# Shaping a minibinder for ribosomal protein uL24

The target, large ribosomal subunit protein uL24 from Chlamydiia: MKKIKAEKAVYATKKIRKGDKVVAIAGNNKGQQGTVLKVIGDKVIVQGLNLRKRHVKRSQQNTAGGIIEMEKPIHVSNLSPSVNEGEPVKLKVKANDKGEKQLVYKDGDQDKVYRSLKKHNN

The starting design, a 94-residue minibinder: GPEEDFFDFLETFRYLIQIFKDMEDVDPEDKEEFVEMFEDTVDIMMIELFFYIAGVGGGGSGESDAELYLFLQALKKELIDLFKYILDFVLKLQ

Predicted starting complex, target first:
Amino acid sequence: MKKIKAEKAVYATKKIRKGDKVVAIAGNNKGQQGTVLKVIGDKVIVQGLNLRKRHVKRSQQNTAGGIIEMEKPIHVSNLSPSVNEGEPVKLKVKANDKGEKQLVYKDGDQDKVYRSLKKHNN
Amino acid sequence: GPEEDFFDFLETFRYLIQIFKDMEDVDPEDKEEFVEMFEDTVDIMMIELFFYIAGVGGGGSGESDAELYLFLQALKKELIDLFKYILDFVLKLQ
């Protein structure tokens, strides 16, 4: 099986995507919540989390200087999808009544829909 | 530390190379998603590389870090442009 097919399947079933709300559950950013900006493999860029700053000076005389502030990647194992105000949840894949795959989480005794997994809606 | 940043860069670089190799199997309908994946990977690689190089410089001056940043941004653009050019060519052969 070619790697591109495996990566396409991973994209379709990944529990963390761009735009998802996540919370750090381990590491130096534990307890912090943010929105996912980028995902590549097992690395995730989360807005406002794992920020590193570097002082840089521009070489033109019309700039006083600046700080580059960039989010460093966080390994996906340190993150959890979150709901509400940063409450981590465990997601499971379930099909709805129409057979469409969805990510769901437990809210008490009920499953709530987090979001759909479908890429194509033909 | 610098060693951690270097290993992070190498991991991202290997992932970038694999994206390049997977180009032959991309369906035309997935072109934009595949390009975005490459762009995001290059973005992350440049972040990791910037902090590695700046870190091993030992308290690097603001001027040298600015030159490094600009160089890496130019390199990123060239890599992305090359990837798009090659991908367009490969998709035409399908």
């Amino acid at each position: 099986m070619k790697k591109i097919k495996a990566e396409k399947a991973v994209y379709a079933t990944k529990k963390i995507r761009k735009g998802d709300k996540v919370v750090a559950i381990a590491g130096n950013n534990k307890g912090q919540q943010g929105t996912v900006l980028k995902v590549i493999g097992d690395k995730v860029i989360v807005q406002g989390l794992n920020l590193r700053k570097r002082h840089v000076k521009r070489s033109q005389q019309n700039t006083a200087g600046g700080i580059i502030e960039m989010e460093k990647p966080i390994h996906v194992s340190n993150l959890s999808p979150s709901v509400n105000e940063g409450e981590p949840v465990k997601l499971k894949v379930k099909a709805n009544d129409k057979g469409e795959k969805q990510l769901v989480y437990k809210d008490g005794d009920q499953d709530k829909v987090y979001r759909s997994l479908k890429k194509h809606n033909n | 530390g610098p060693e951690e940043d270097f290993f992070d860069f190498l991991e991202t670089f290997r992932y970038l190379i694999q994206i390049f190799k997977d180009m032959e199997d991309v369906d035309p309908e997935d072109k934009e998603e595949f390009v975005e994946m490459f762009e995001d990977t290059v973005d992350i690689m440049m972040i990791e590389l910037f902090f590695y190089i700046a870190g091993v410089g030992g308290g690097g001056s603001g001027e040298s870090d600015a030159e490094l940043y600009l160089f890496l941004q130019a390199l990123k653009k060239e890599l992305i442009d090359l990837f798009k050019y090659i991908l367009d060519f490969v998709l035409k052969l399908q």

The site combines nonpolar target residues, including I40, I45, I68 and M70, with positively charged ones such as K38, K43, R52, R54 and K72. It extends to the target's lysine-rich N-terminal segment.

All structures and outcomes here come from computed predictions of the interface, not from measurements. Each variant is made from, and compared with, the incumbent: the best design so far. Residues belong to the binder unless identified as the target's.

## Y15->T/D40->N

Q: If we make Y15->T/D40->N, do we lose affinity?

A: Yes, predicted affinity falls sharply. Y15 rests on target I40 and G41, and D40 lies against target K38. The variant cannot be placed reliably on the target. Losing the ring, the negative charge or both could be responsible.

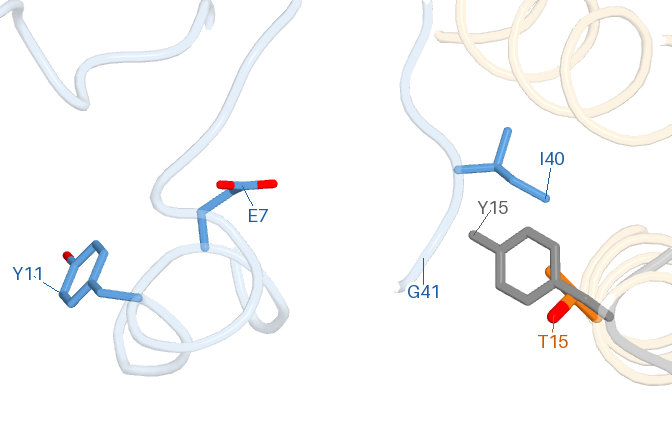
Y15->T, with the old side chain gray, the new one orange, and target E7, Y11, I40 and G41 blue. These views use one predicted model apiece and draw its polar contacts as dashes; the text follows the consensus of the predictions, so the two can differ.

## D8->Y/E33->Y

Q: Pick the word for the D8->Y/E33->Y variant's binding: stronger or weaker?

A: Much weaker, in the prediction. D8 has a backbone hydrogen bond with target K43, and E33 a salt bridge with target K119. No dependable binding arrangement emerges for the variant. Bulky neutral rings may suit these positive surroundings less well than acids do.

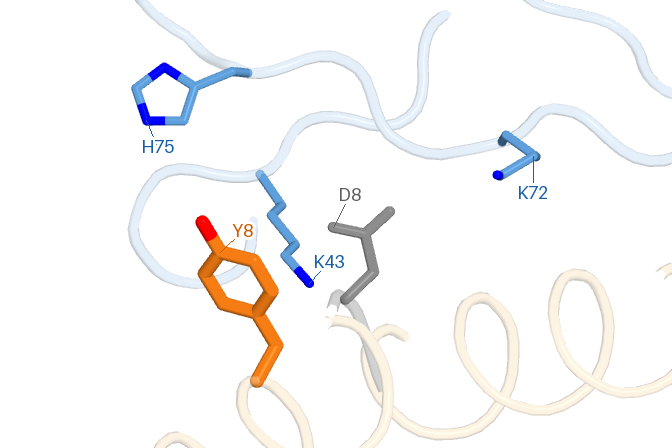
D8->Y near target K43, K72 and H75, with the variant laid onto the incumbent's pose.

## F51->Y

Q: Will the target be bound less tightly after F51->Y?

A: No, it is predicted to be bound more tightly. F51, on helix 2, sits against target R52, R54 and M70. Tyrosine keeps those contacts, reaches target K72 and hydrogen-bonds to the backbone of target R52 and M70. The added hydroxyl probably explains the gain, supplying polar bonds without sacrificing the ring's packing. This variant becomes the incumbent.

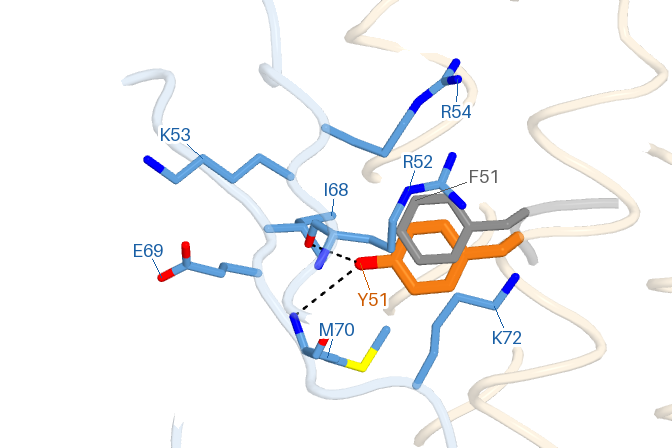
F51->Y among target R52, R54, M70 and K72.

## E11->S/I19->F

Q: If E11->S/I19->F were adopted, would it be worth keeping for binding purposes?

A: Yes, modelled binding improves, and both substitutions are carried forward. On helix 1, S11 replaces a salt bridge to target K43 with a hydrogen bond. I19 has no consistent partner, whereas F19 meets target Y11 and I40. Nearby, Y15 and Q18 also pick up target Y11. A broader nonpolar patch is a plausible cause, though neither substitution is tested alone.

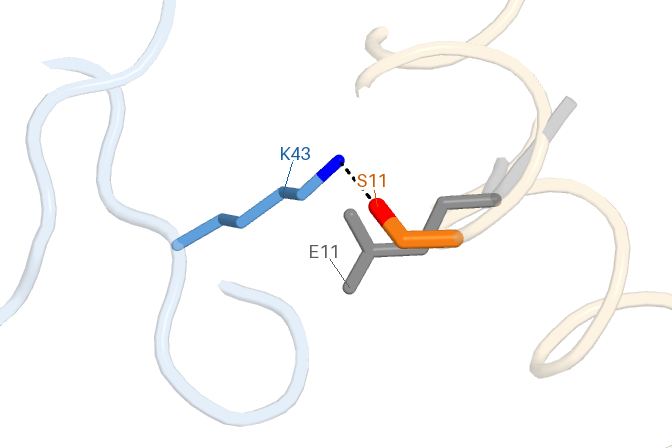
E11->S beside target K43.

## Y15->K/Y51->F

Q: If we make Y15->K/Y51->F, do we lose affinity?

A: Yes, computed affinity drops steeply. Y15 covers target Y11, I40 and G41, while Y51 bonds to the target backbone; the variant has no trustworthy placement. Phenylalanine removes the hydroxyl that helped earlier, and lysine may add to the damage by bringing charge to a nonpolar patch.

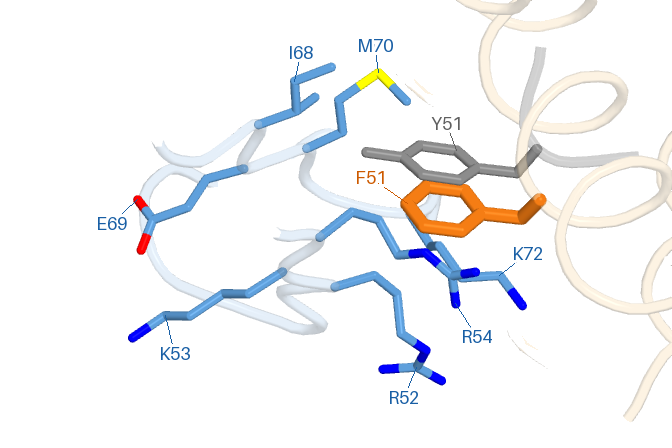
Y51->F among target R52, R54, M70 and K72.

## D25->N/G60->K

Q: Is the D25->N/G60->K variant's binding stronger or weaker?

A: Stronger, as modelled, making this the new incumbent. At the end of helix 1, N25 keeps the packing and backbone-to-backbone hydrogen bond that D25 has with target I4. In a loop, G60 grazes target R54, while K60 has no lasting contact. Salt bridges to target K5 and K18 disappear elsewhere, so the contacts do not explain the gain.

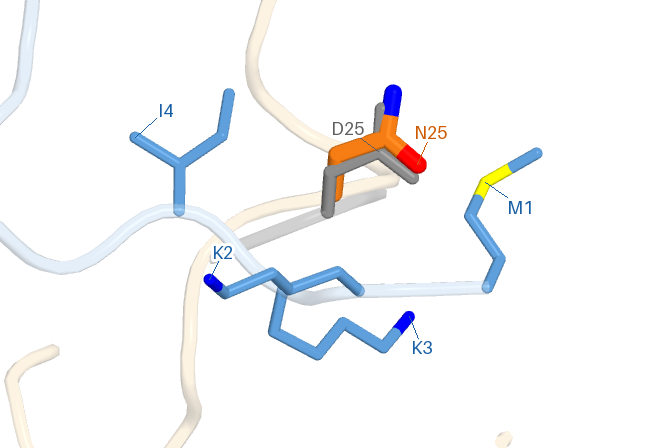
D25->N beside target M1, K2, K3 and I4.

## E24->D

Q: Will the target be bound less tightly after E24->D?

A: No, about equally tightly, by prediction. The backbone hydrogen bond between E24 and target K3 fades to a glancing contact, while D30 gains a salt bridge with target K5. These changes may offset each other. The incumbent stays.

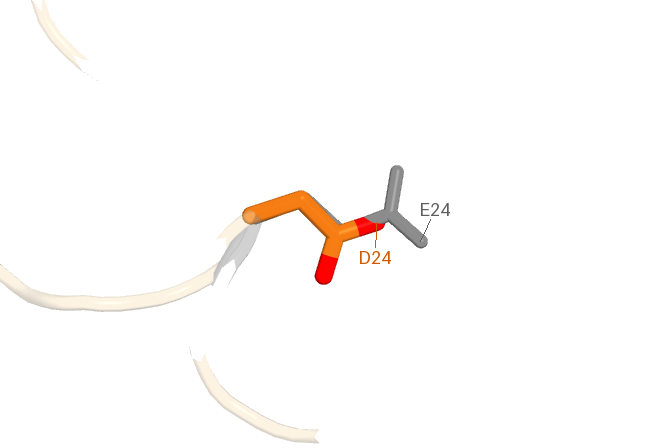
E24->D, with no target residue close enough to be drawn.

## D27->G/F34->Y

Q: Would D27->G/F34->Y be worth keeping for binding purposes?

A: No, predicted binding declines greatly. Loop residue D27 lies along target K3 and K5, bonds to the backbone of target I4 and pairs its charge with target K5. F34 nestles among target I4, K5, A6 and Y11. Neither replacement holds a stable contact. Glycine may loosen the loop, and the tyrosine hydroxyl may fit poorly against the N-terminal segment.

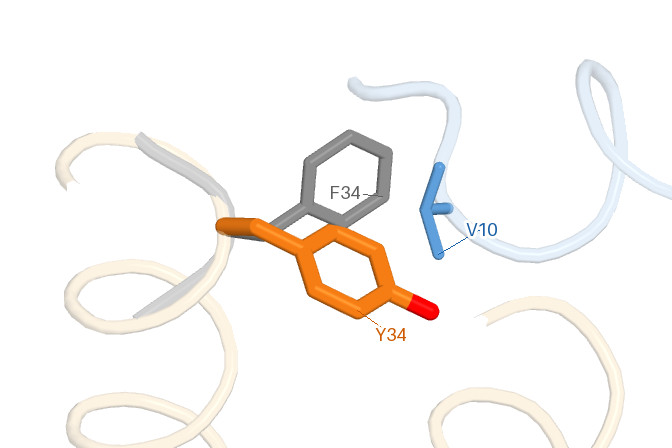
F34->Y near target V10, with the old binder laid onto the new pose.

## F19->W/I44->V

Q: If we make F19->W/I44->V, do we lose affinity?

A: Yes, expected affinity falls. W19 loses phenylalanine's hold on target Y11 and I40, and Y15 and Q18 also let go of target Y11. The shorter V44 keeps target I40 and I45 but exchanges target K38 for P73. Tryptophan may be too large here, although this pair cannot separate the two effects.

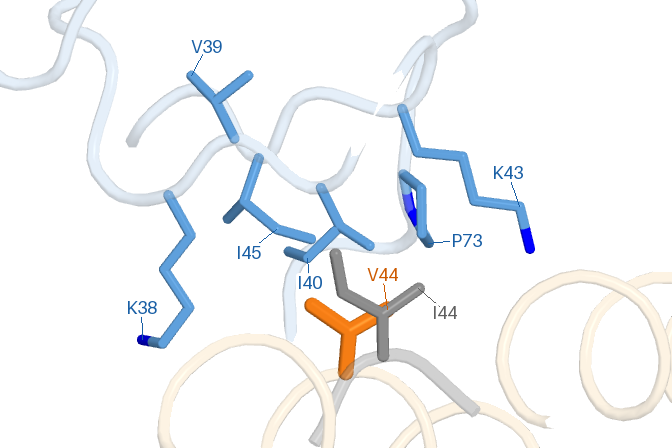
I44->V among target K38, I40, I45 and P73.

## D8->N/E33->D

Q: Which word fits binding after D8->N/E33->D: stronger or weaker?

A: Neither; it is computed to be about equal. N8 retains the backbone hydrogen bond with target K43 but gives up a salt bridge to target K72. D33 stays on target A6 and adds a salt bridge to target K119. Charge pairs seem to be traded without net benefit, and the incumbent remains.

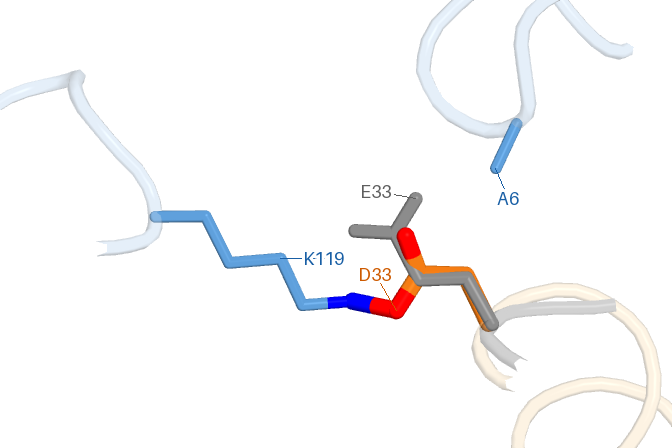
E33->D beside target A6 and K119.

## Y15->L/D40->R

Q: Will the target be bound less tightly after Y15->L/D40->R?

A: Yes, far less tightly in the model. L15 touches target V10 in place of target Y11, I40 and G41, and F19 slips off target I40. R40 gains a hydrogen bond to the backbone of target V39 but forfeits the salt bridge with target K18. Disturbed packing and a positive charge near lysines could both contribute.

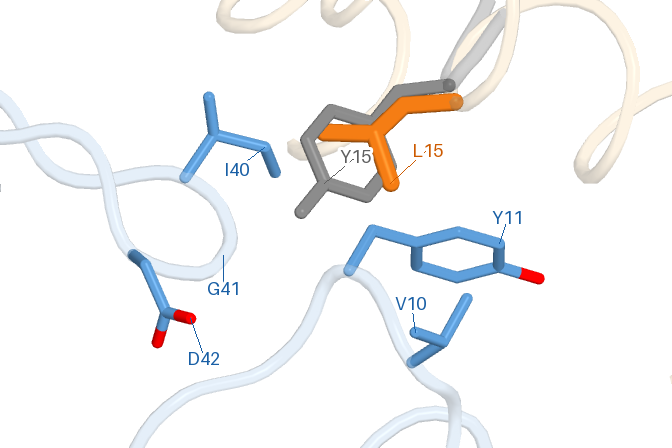
Y15->L near target V10, Y11, I40 and G41.

## Q18->V/N25->T

Q: If Q18->V/N25->T were adopted, would it be worth keeping?

A: No, computed binding declines. V18 preserves glutamine's contacts with target V10 and Y11. T25, however, loses the packing and backbone bond with target I4 and only brushes target K3. F34 also leaves target K5 and A6, suggesting a looser fit along the N-terminal segment.

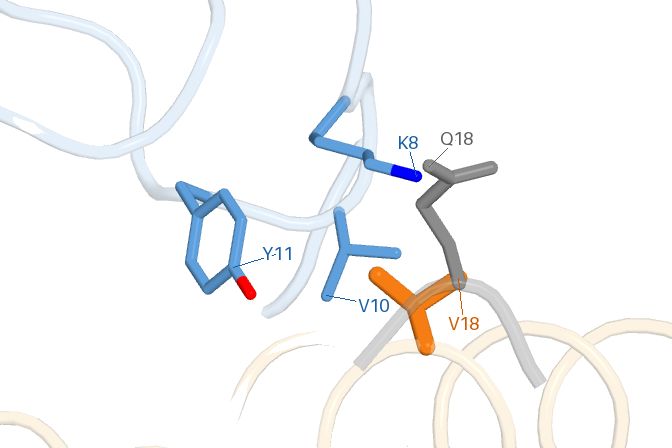
Q18->V beside target K8, V10 and Y11.

## F34->Q/T41->E

Q: If we make F34->Q/T41->E, do we lose affinity?

A: Yes, a large loss is predicted. On helix 2, F34 gathers target I4, K5, A6 and Y11, and T41 leans on target I40. The variant yields no reliable complex. Removing an aromatic ring and placing a charge beside isoleucine could each undermine nonpolar packing.

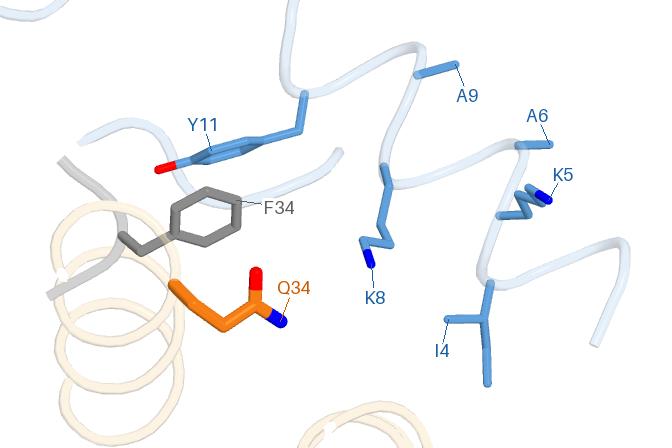
F34->Q among target I4, K5, A6 and Y11.

## F19->W

Q: Pick the word for the F19->W variant's binding: stronger or weaker?

A: Weaker, by prediction. Tryptophan again fails to keep the contacts with target Y11 and I40, and Y15 loses both as well. This time the substitution stands alone, so it is enough to do harm. The larger ring probably does not fit and unsettles its neighbors.

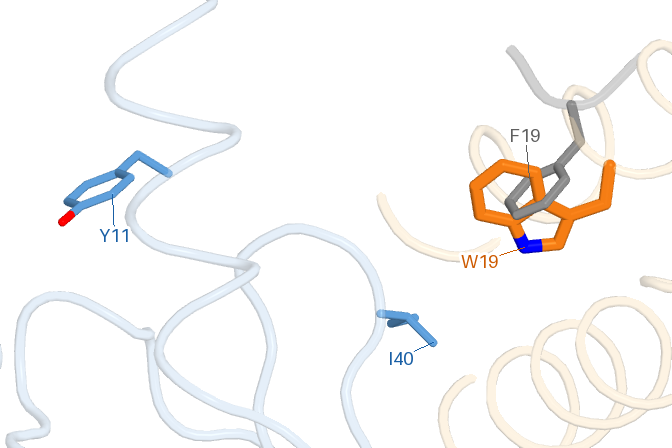
F19->W beside target Y11 and I40.

## S11->D/F19->Y

Q: Will the target be bound less tightly after S11->D/F19->Y?

A: Yes, much less tightly, as computed. D11 replaces serine's hydrogen bond to target K43 with a salt bridge, but sits near the like charge of target D42. Y19 only skims target Y11 and I40, where F19 packs. Repulsion, a poorly accommodated hydroxyl or both may outweigh the new charge pair.

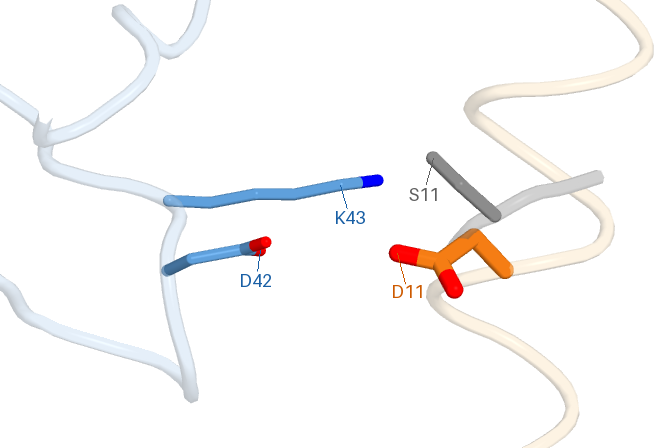
S11->D beside target D42 and K43.

## Y51->R/Y69->R

Q: Would Y51->R/Y69->R be worth keeping for binding purposes?

A: No, modelled binding declines severely. Both tyrosines lie on target M70; Y51 adds its bonds to the target backbone, and Y69, on helix 3, covers target I68. The variant's position on the target is uncertain. The arginines remove two rings and may be repelled by target R52, R54 and K72.

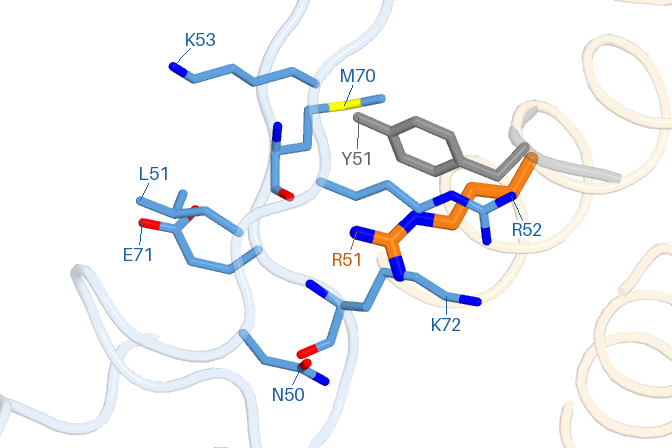
Y51->R near target R52, M70 and K72, with the variant laid onto the incumbent's pose.

## Y15->F/E48->R

Q: If we make Y15->F/E48->R, do we lose affinity?

A: Yes, predicted affinity falls a long way. Y15 sits on the patch around target I40, while E48 pairs with target K43 and touches target P73. No convincing arrangement is found for the variant. Reversing the charge beside a lysine is a natural suspect, but the lost hydroxyl may matter too.

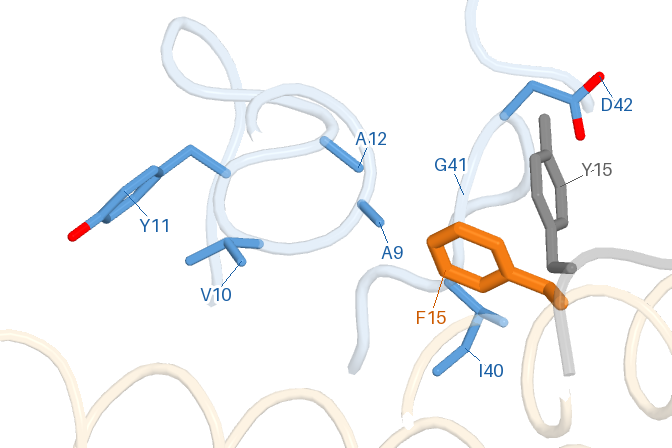
Y15->F near target Y11, I40, G41 and D42.

## Y15->L/D27->W

Q: Is the Y15->L/D27->W variant's binding stronger or weaker?

A: Far weaker, in the model. L15 retains target I40 but loses target Y11 and G41. W27 lies against target M1, K3 and K5, without aspartate's backbone bond to target I4 or salt bridge to target K5. The added bulk apparently cannot make up for what the two positions lose.

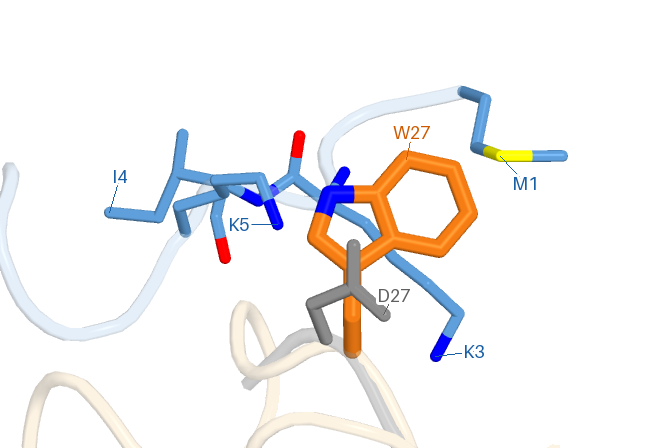
D27->W beside target M1, K3, I4 and K5.

## Y15->M/T41->M

Q: Will the target be bound less tightly after Y15->M/T41->M?

A: No, it is expected to be bound about equally tightly. M15 matches tyrosine's contacts with target Y11, I40 and G41, and M41 stays on target I40 as threonine does. Flexible methionine may follow this surface better than branched leucine. The incumbent is retained.

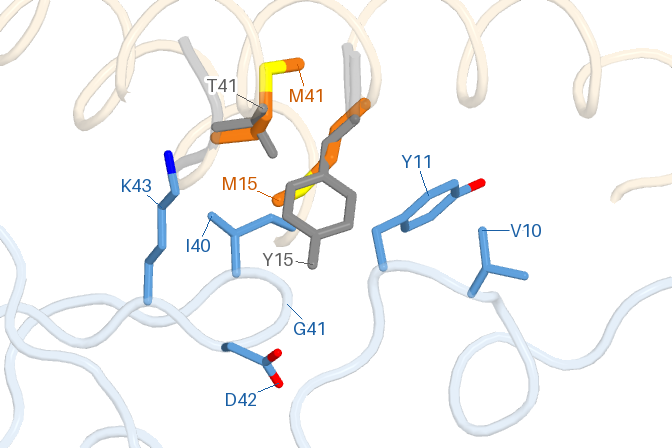
Y15->M/T41->M near target Y11, I40 and G41.

## What this target wants from a binder

The best design overall carries E11->S/I19->F/D25->N/F51->Y/G60->K. It has a confidently modelled interface and is predicted to bind far better than the start.

Its sequence: GPEEDFFDFLSTFRYLIQFFKDMENVDPEDKEEFVEMFEDTVDIMMIELFYYIAGVGGGKSGESDAELYLFLQALKKELIDLFKYILDFVLKLQ

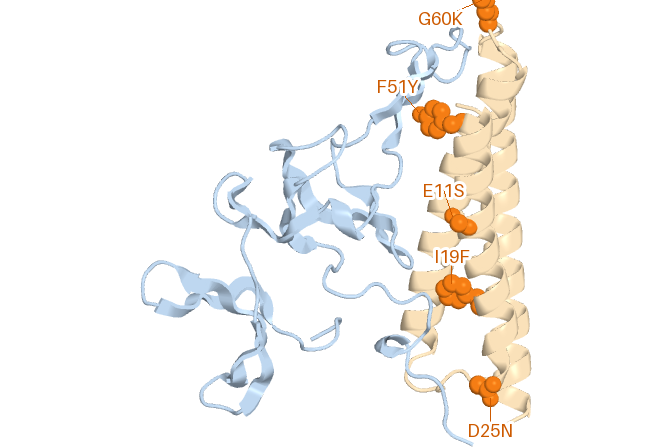
The final complex, with the target pale blue, the binder pale orange and the side chains that differ from the start as orange spheres.

The predictions favor tyrosine at position 51, where it both packs and bonds to the backbone of target R52 and M70. This is the one gain traced to a single substitution. I47, F50 and Y69 complete the nonpolar cover of target M70.

Around target Y11 and I40, they favor closely fitted side chains: phenylalanine at 19 and tyrosine at 15, with I44 alongside. Methionines at 15 and 41 are tolerated together. Along the target's N-terminal segment, the favored design uses the ring of F34 and backbone hydrogen bonds from N25 and D27. Acids including D5, D27, D40, E48 and D65 meet the target's positive charges, although some salt bridges, such as those at 8 and 11, appear dispensable.

The predictions argue directly against tryptophan at 19. From paired substitutions, with less certain blame, they also discourage tyrosine at 19 or 34, glutamine at 34, threonine, lysine or leucine at 15, arginine facing the target's basic residues, and changes at 25 or 27 that break the backbone pairing with target I4.